User: The target is the biotin carboxyl carrier protein of bacterial acetyl-CoA carboxylase.

Target sequence: MSAERADGLVAIEAAVTSVFYRRPSPGDPPFVEEGSQVNEDSVVCLLEIMKCFRSVPAAVKGKVVKIVAQNENYVKKGDVLMLIRPEK

Starting minibinder: SFSAREKKLLKLIVKDLRELIRENGLNEEKLREFFRENAGEAFLAFLKEEGFEELEELYERVMQ

In silico complex, binder last:
């Protein structure tokens, strides 16, 4: 779930209360870093409820400006996970 | 039974459910979507184990 902010950045928000993961597994690099370019279908994180993982796409083309949520922490529905500067 | 970490998450999800009900009443379509998105059967098991009888009955009615 995403929402355009007054500053022109798009917030990627948690669709469900869950556990936030920056990487596919503990030994893998993160899906994205601050500064990464993404397309609409680029996976940027995982959200987990009870061993069921949901991939979260960027949903916009642009650049990751800030990753707000912390790896392996709980996020509440509606929490900002990261901010993306959209292109076009 | 559920681990301490799992119970903490599931308790947060109970709070989300109660907020949904407060905002929308017992709208069965929204409740059904909520249960599907929030670990369905595992959530039901948690409601039963912790004694949330009213919510357990609601789940069973809505999910049939």
């Amino acid at each position: 779930m995403s929402a355009e902010r007054a500053d022109g950045l798009v917030a990627i928000e948690a669709a469900v209360t869950s556990v936030f993961y920056r990487r596919p597994s503990p030994g893998d690099p993160p899906f994205v870093e601050e500064g990464s370019q993404v397309n609409e279908d680029s996976v940027v994180c995982l959200l987990e409820i009870m061993k069921c993982f949901r991939s979260v796409p960027a949903a916009v083309k642009g650049k990751v400006v800030k990753i707000v949520a912390q790896n392996e922490n709980y996020v509440k529905k509606g929490d900002v996970l990261m901010l993306i500067r959209p292109e076009k | 039974s559920f681990s301490a970490r799992e119970k903490k998450l599931l308790k947060l999800i109970v709070k989300d459910l109660r907020e949904l009900i407060r905002e929308n009443g017992l709208n069965e379509e929204k409740l059904r979507e909520f249960f599907r998105e929030n670990a369905g059967e595992a959530f039901l098991a948690f409601l039963k184990e912790e004694g949330f009888e009213e919510l357990e009955e609601l789940y069973e009615r809505v999910m049939q």

Reply: All structures and binding effects here are computed estimates, untested by experiment.

User: Does the binder bind the target better with K8R+L9F?

Reply: No, it is predicted to bind far worse. In the binder's first helix, K8 rests against target Y74, while L9 nestles among target T17, S18, I49 and Y74. The candidate has no reliable bound position. Phenylalanine may be too bulky for the leucine's niche, but the two mutations cannot be judged separately.

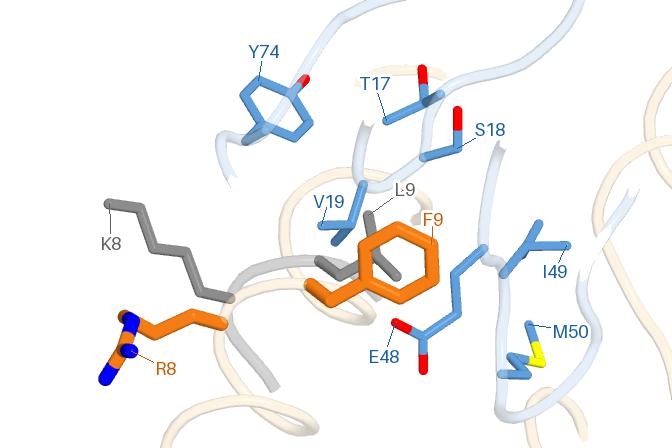
K8R+L9F near target T17, S18, I49 and Y74, with old side chains gray, new ones orange and target residues blue. Each close-up shows one of several predicted models, with close polar atoms joined by dashes; the text counts only contacts that most of the models share.

User: What does D16S do to the strength of the complex?

Reply: It weakens it greatly in the predictions. D16, on the binder's first helix, hydrogen-bonds to target T17 and forms a salt bridge with target K76. Serine is shorter and uncharged, which may explain why no dependable complex emerges.

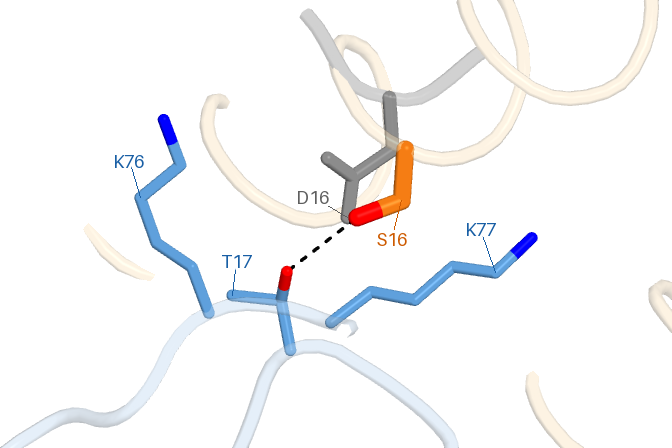
D16S beside target T17, K76 and K77.

User: I'm thinking about R5W+A39M for the binder. Worth it?

Reply: Probably not; binding is predicted to fall steeply. R5, in the binder's first helix, hydrogen-bonds to the backbone of target E72 and lies against target Y74, with a backbone hydrogen bond there too. Binder A39, in a loop, touches target I49 and M50. The candidate's placement is uncertain, and either mutation could be responsible.

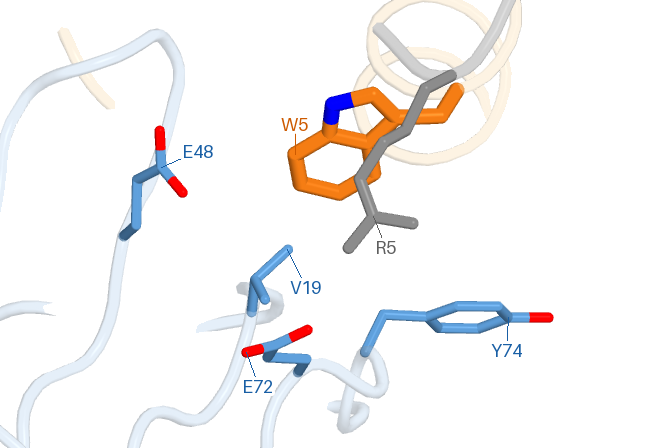
R5W with target V19, E48, E72 and Y74.

User: Does R5E make the binder bind better?

Reply: No, predicted binding is much worse, with no clear docking position. Glutamate cannot donate a side-chain hydrogen bond as arginine can, and it would bring negative charge near target E72, a likely source of repulsion.

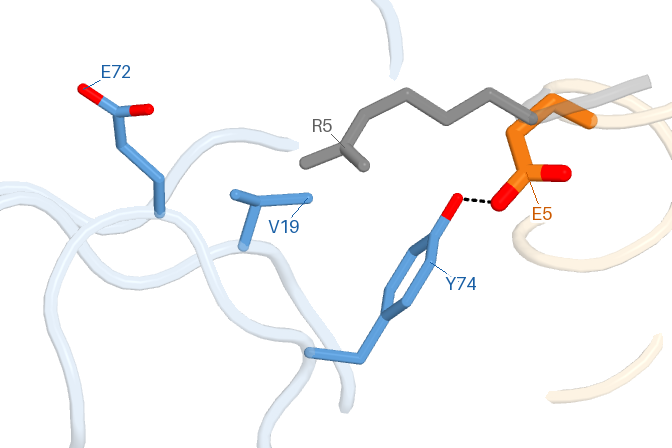
R5E near target V19, E72 and Y74.

User: How does L12Y affect the strength of the complex?

Reply: It is expected to weaken it. L12, on the binder's first helix, leans on target T17. With tyrosine the binder cannot be placed reliably, perhaps because a broad, rigid ring fits poorly there.

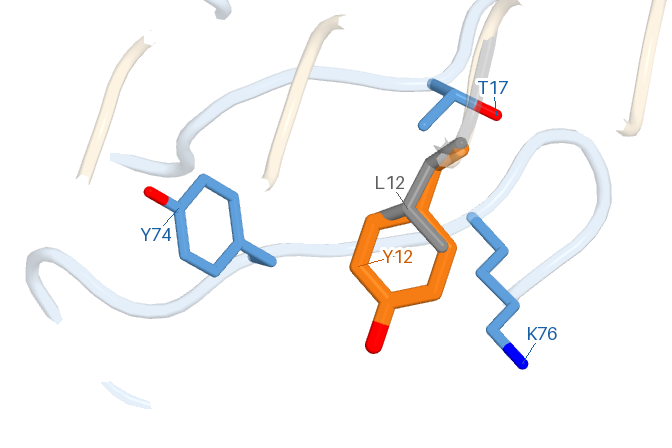
L12Y alongside target T17, Y74 and K76.

User: Is R5M worth making?

Reply: Probably not; a large loss of binding is predicted, and the bound arrangement is unclear. Methionine could in principle still lie against target Y74, so a long, flexible chain seems insufficient without arginine's charged, hydrogen-bonding tip.

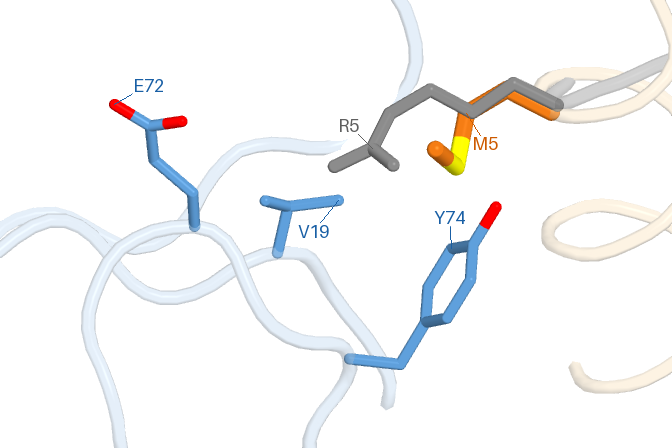
R5M overlaid on the parent's pose, with target V19, E72 and Y74.

User: Is binding better with L9R?

Reply: No, it is computed to be far worse. Binder L9 fits among target T17, S18, I49 and Y74, whereas the arginine candidate finds no convincing fit. Burying a charge against I49 and Y74 is probably costly.

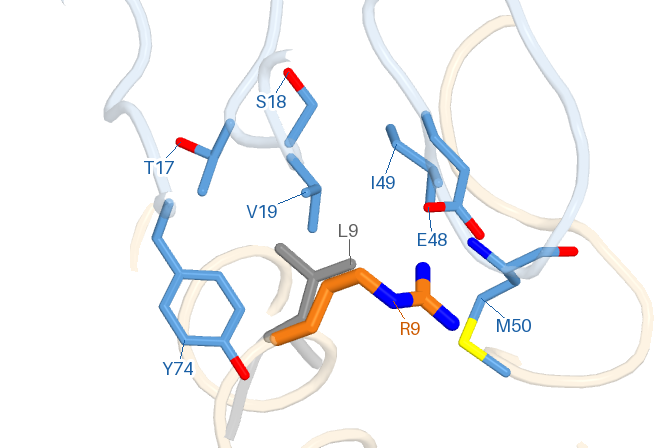
L9R laid onto the parent's pose, among target T17, S18, I49 and Y74.

User: What does L10F+R36E do to the complex?

Reply: It is predicted to weaken it severely. L10, in the binder's first helix, touches target M50, while R36, in its second, has no lasting target contact. The candidate yields no trustworthy interface. The ring might crowd M50, or the charge reversal might unsettle the binder itself.

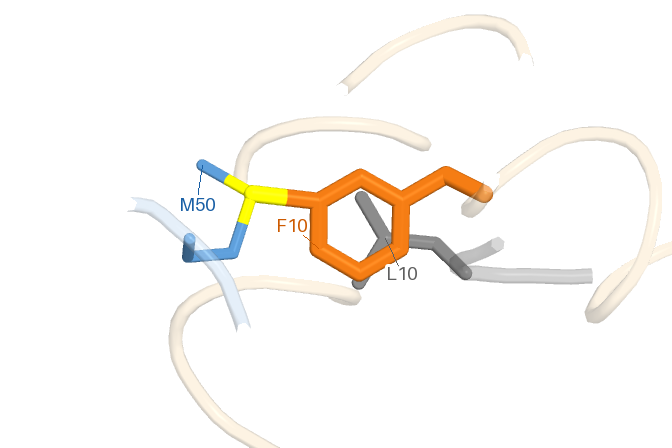
L10F next to target M50.

User: I'm considering F2L. Worth it?

Reply: Probably not; expected binding drops sharply. F2, in the binder's opening loop, sits against target M50, and with leucine the docking becomes uncertain. Aromatic rings pair well with methionine sulfur, an interaction leucine may be unable to replace.

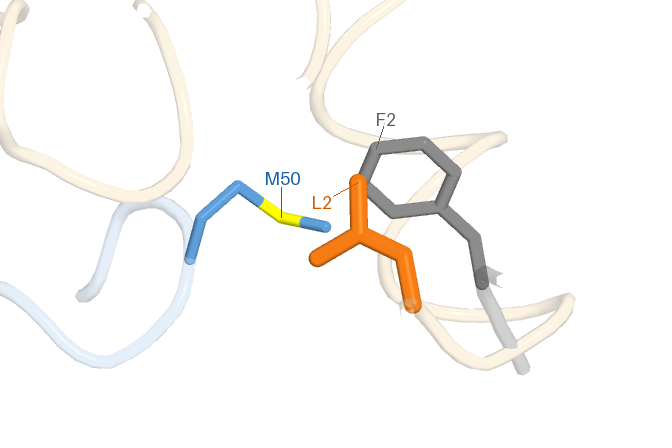
F2L beside target M50.

User: Does the binder bind better with L12M?

Reply: Yes, better binding is predicted, and this candidate becomes the parent sequence. Where leucine meets only target T17, methionine keeps that contact and adds target Y74 and K76. Its flexible, unbranched chain plausibly follows the surface in a way neither leucine nor tyrosine can.

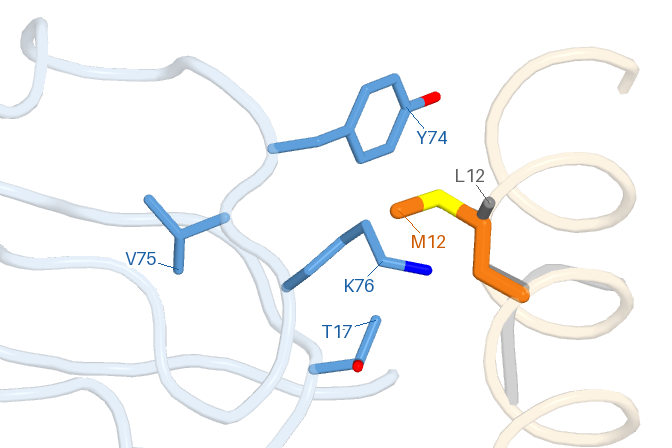
L12M with target T17, Y74, V75 and K76.

User: What does R5Y do to the strength of the complex?

Reply: Modeled binding weakens greatly. In this parent sequence, R5 lies against target Y74 and shares a backbone hydrogen bond with it. Tyrosine leaves the complex poorly defined, suggesting that a ring is no substitute for arginine, even beside an aromatic partner.

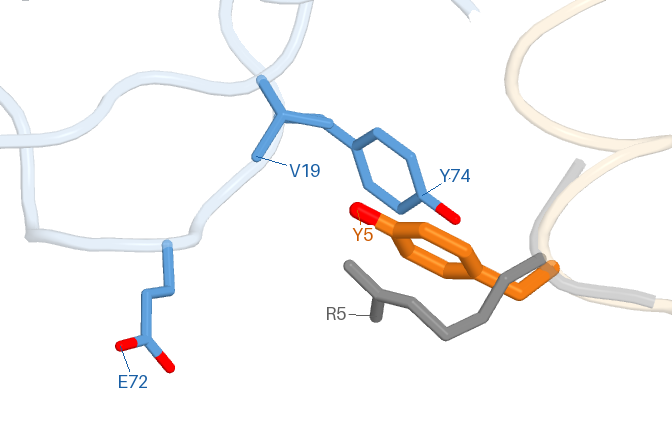
R5Y superimposed on the parent's pose, near target V19, E72 and Y74.

User: Would K8W+E37W be worthwhile?

Reply: Probably not; binding is predicted to fall a long way. Binder K8 rests on target Y74, and E37, in the binder's second helix, forms a salt bridge with target R54 in this parent sequence. The candidate has no dependable placement. Losing that charge pair could matter, as could the bulk of either tryptophan.

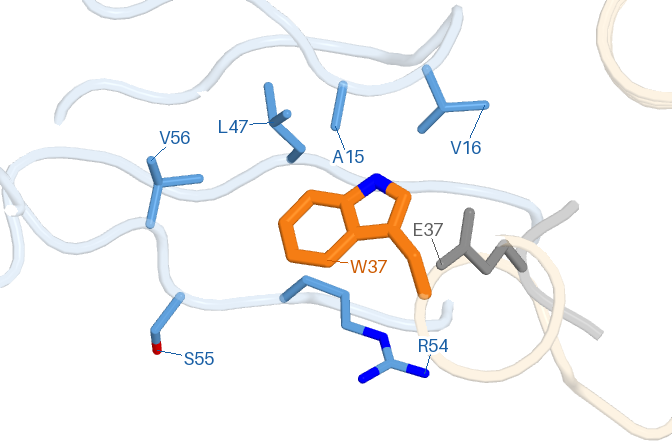
E37W near target V16, L47 and R54.

User: Does D16T improve binding?

Reply: No, it is far worse in the predictions. Binder D16 hydrogen-bonds to target T17, and with threonine no reliable complex appears. This parent sequence already lacks the salt bridge to target K76, so serine and threonine may both fall short in reproducing aspartate's bond to T17.

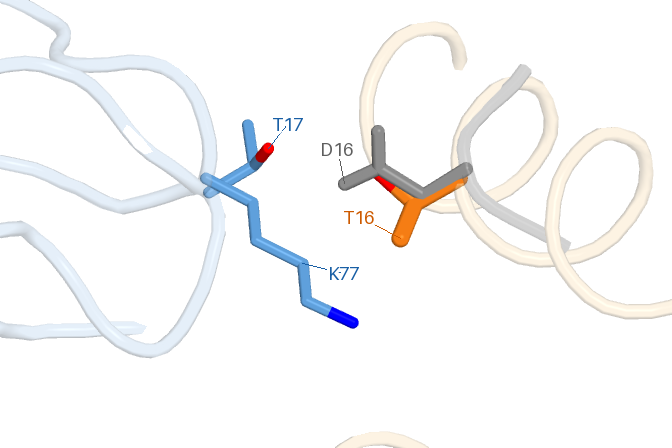
D16T overlaid on the parent's pose, beside target T17 and K77.

User: What effect does L44Y have on the complex?

Reply: It is predicted to strengthen it, so L44Y joins L12M in the parent sequence. Neither leucine nor tyrosine at this position in the binder's third helix makes sustained contact with the target, so the contacts do not explain the gain.

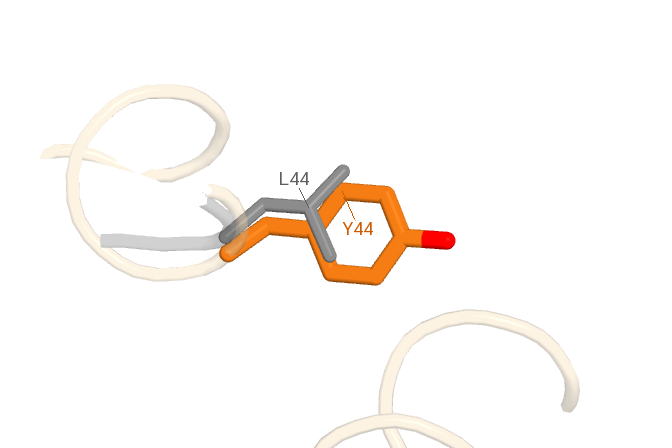
L44Y, with no target residue close enough to be drawn.

User: I'm thinking about K15E. Worth it?

Reply: Probably, yes. A gain in binding is predicted, and the mutation is carried forward. K15, on the binder's first helix, has no consistent target contact, while glutamate just grazes target K76. Swapping a positive charge for a negative one near that lysine may help, even without a salt bridge.

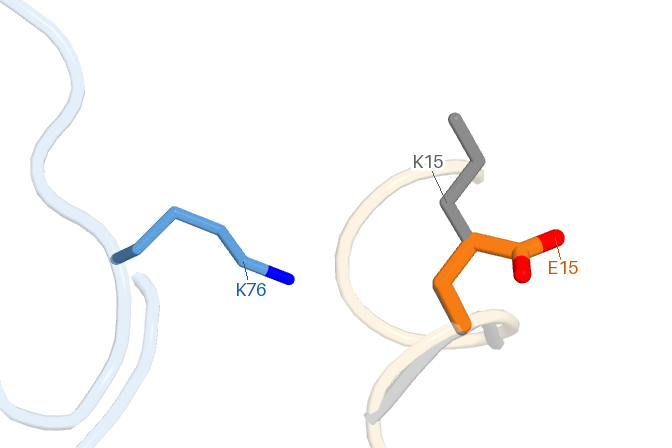
K15E and target K76.

User: Does the binder bind better with A39Q+F43L?

Reply: Yes, modeled binding improves, and both mutations enter the parent sequence. In the binder's loop, A39 touches target I49 and M50, whereas the longer glutamine touches I49 and C52. Position 43, in the binder's third helix, has no persistent target contact with either residue. The shifted loop contact may contribute, but neither mutation is assessed alone.

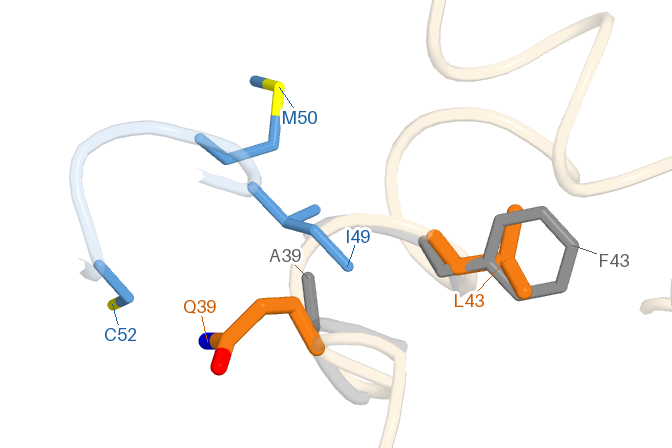
A39Q+F43L with target I49, M50 and C52.

User: What does R5V do to the strength of the complex?

Reply: It is expected to weaken it, so the parent sequence keeps R5. Valine preserves the packing and backbone hydrogen bond with target Y74 but loses the hydrogen bond to the backbone of target E72. That missing bond is a plausible cause, since a short, nonpolar side chain cannot supply it.

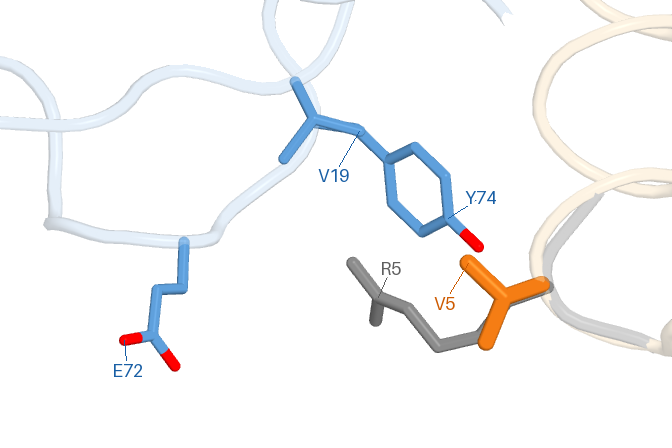
R5V near target V19, E72 and Y74.

User: Which design comes out best overall?

Reply: The one carrying L12M+K15E+A39Q+F43L+L44Y. It is predicted to bind far better than the starting sequence, and its interface is modeled with confidence.

Its sequence is: SFSAREKKLLKMIVEDLRELIRENGLNEEKLREFFRENQGEALYAFLKEEGFEELEELYERVMQ

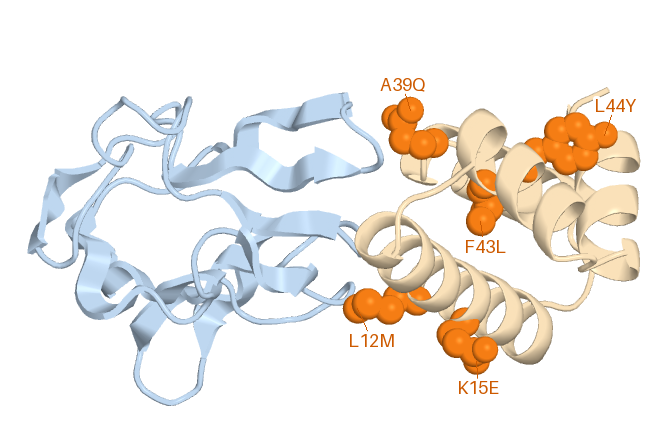
The whole final complex, with the target pale blue, the binder pale orange and side chains that differ from the start as orange spheres.

User: What does this target want from a binder?

Reply: The predictions favor a first helix that covers target T17, I49 and Y74 with nonaromatic, hydrophobic side chains: binder L9, I13 and a flexible M12, which also reaches target K76. Polar anchors flank that patch. Binder R5 engages target Y74 and the backbone of E72, and binder D16 hydrogen-bonds to target T17. Every replacement tried at either anchor lowers predicted binding.

Around this core, binder F2, E6, L10 and A42 gather on target M50, with phenylalanine preferred over leucine at position 2. Binder K8 rests on target Y74, and the acidic binder E37 pairs with target R54. The predictions also favor binder E15 near target K76, binder Q39 against target I49 and C52 when accompanied by F43L, and L44Y for reasons the contacts leave open.

They disfavor arginine at binder position 9, tyrosine at 12, small hydroxyl side chains at 16 and giving up the arginine at 5. Aromatic rings at 8, 9, 10 and 37 also call for caution, though that evidence comes only from paired mutations.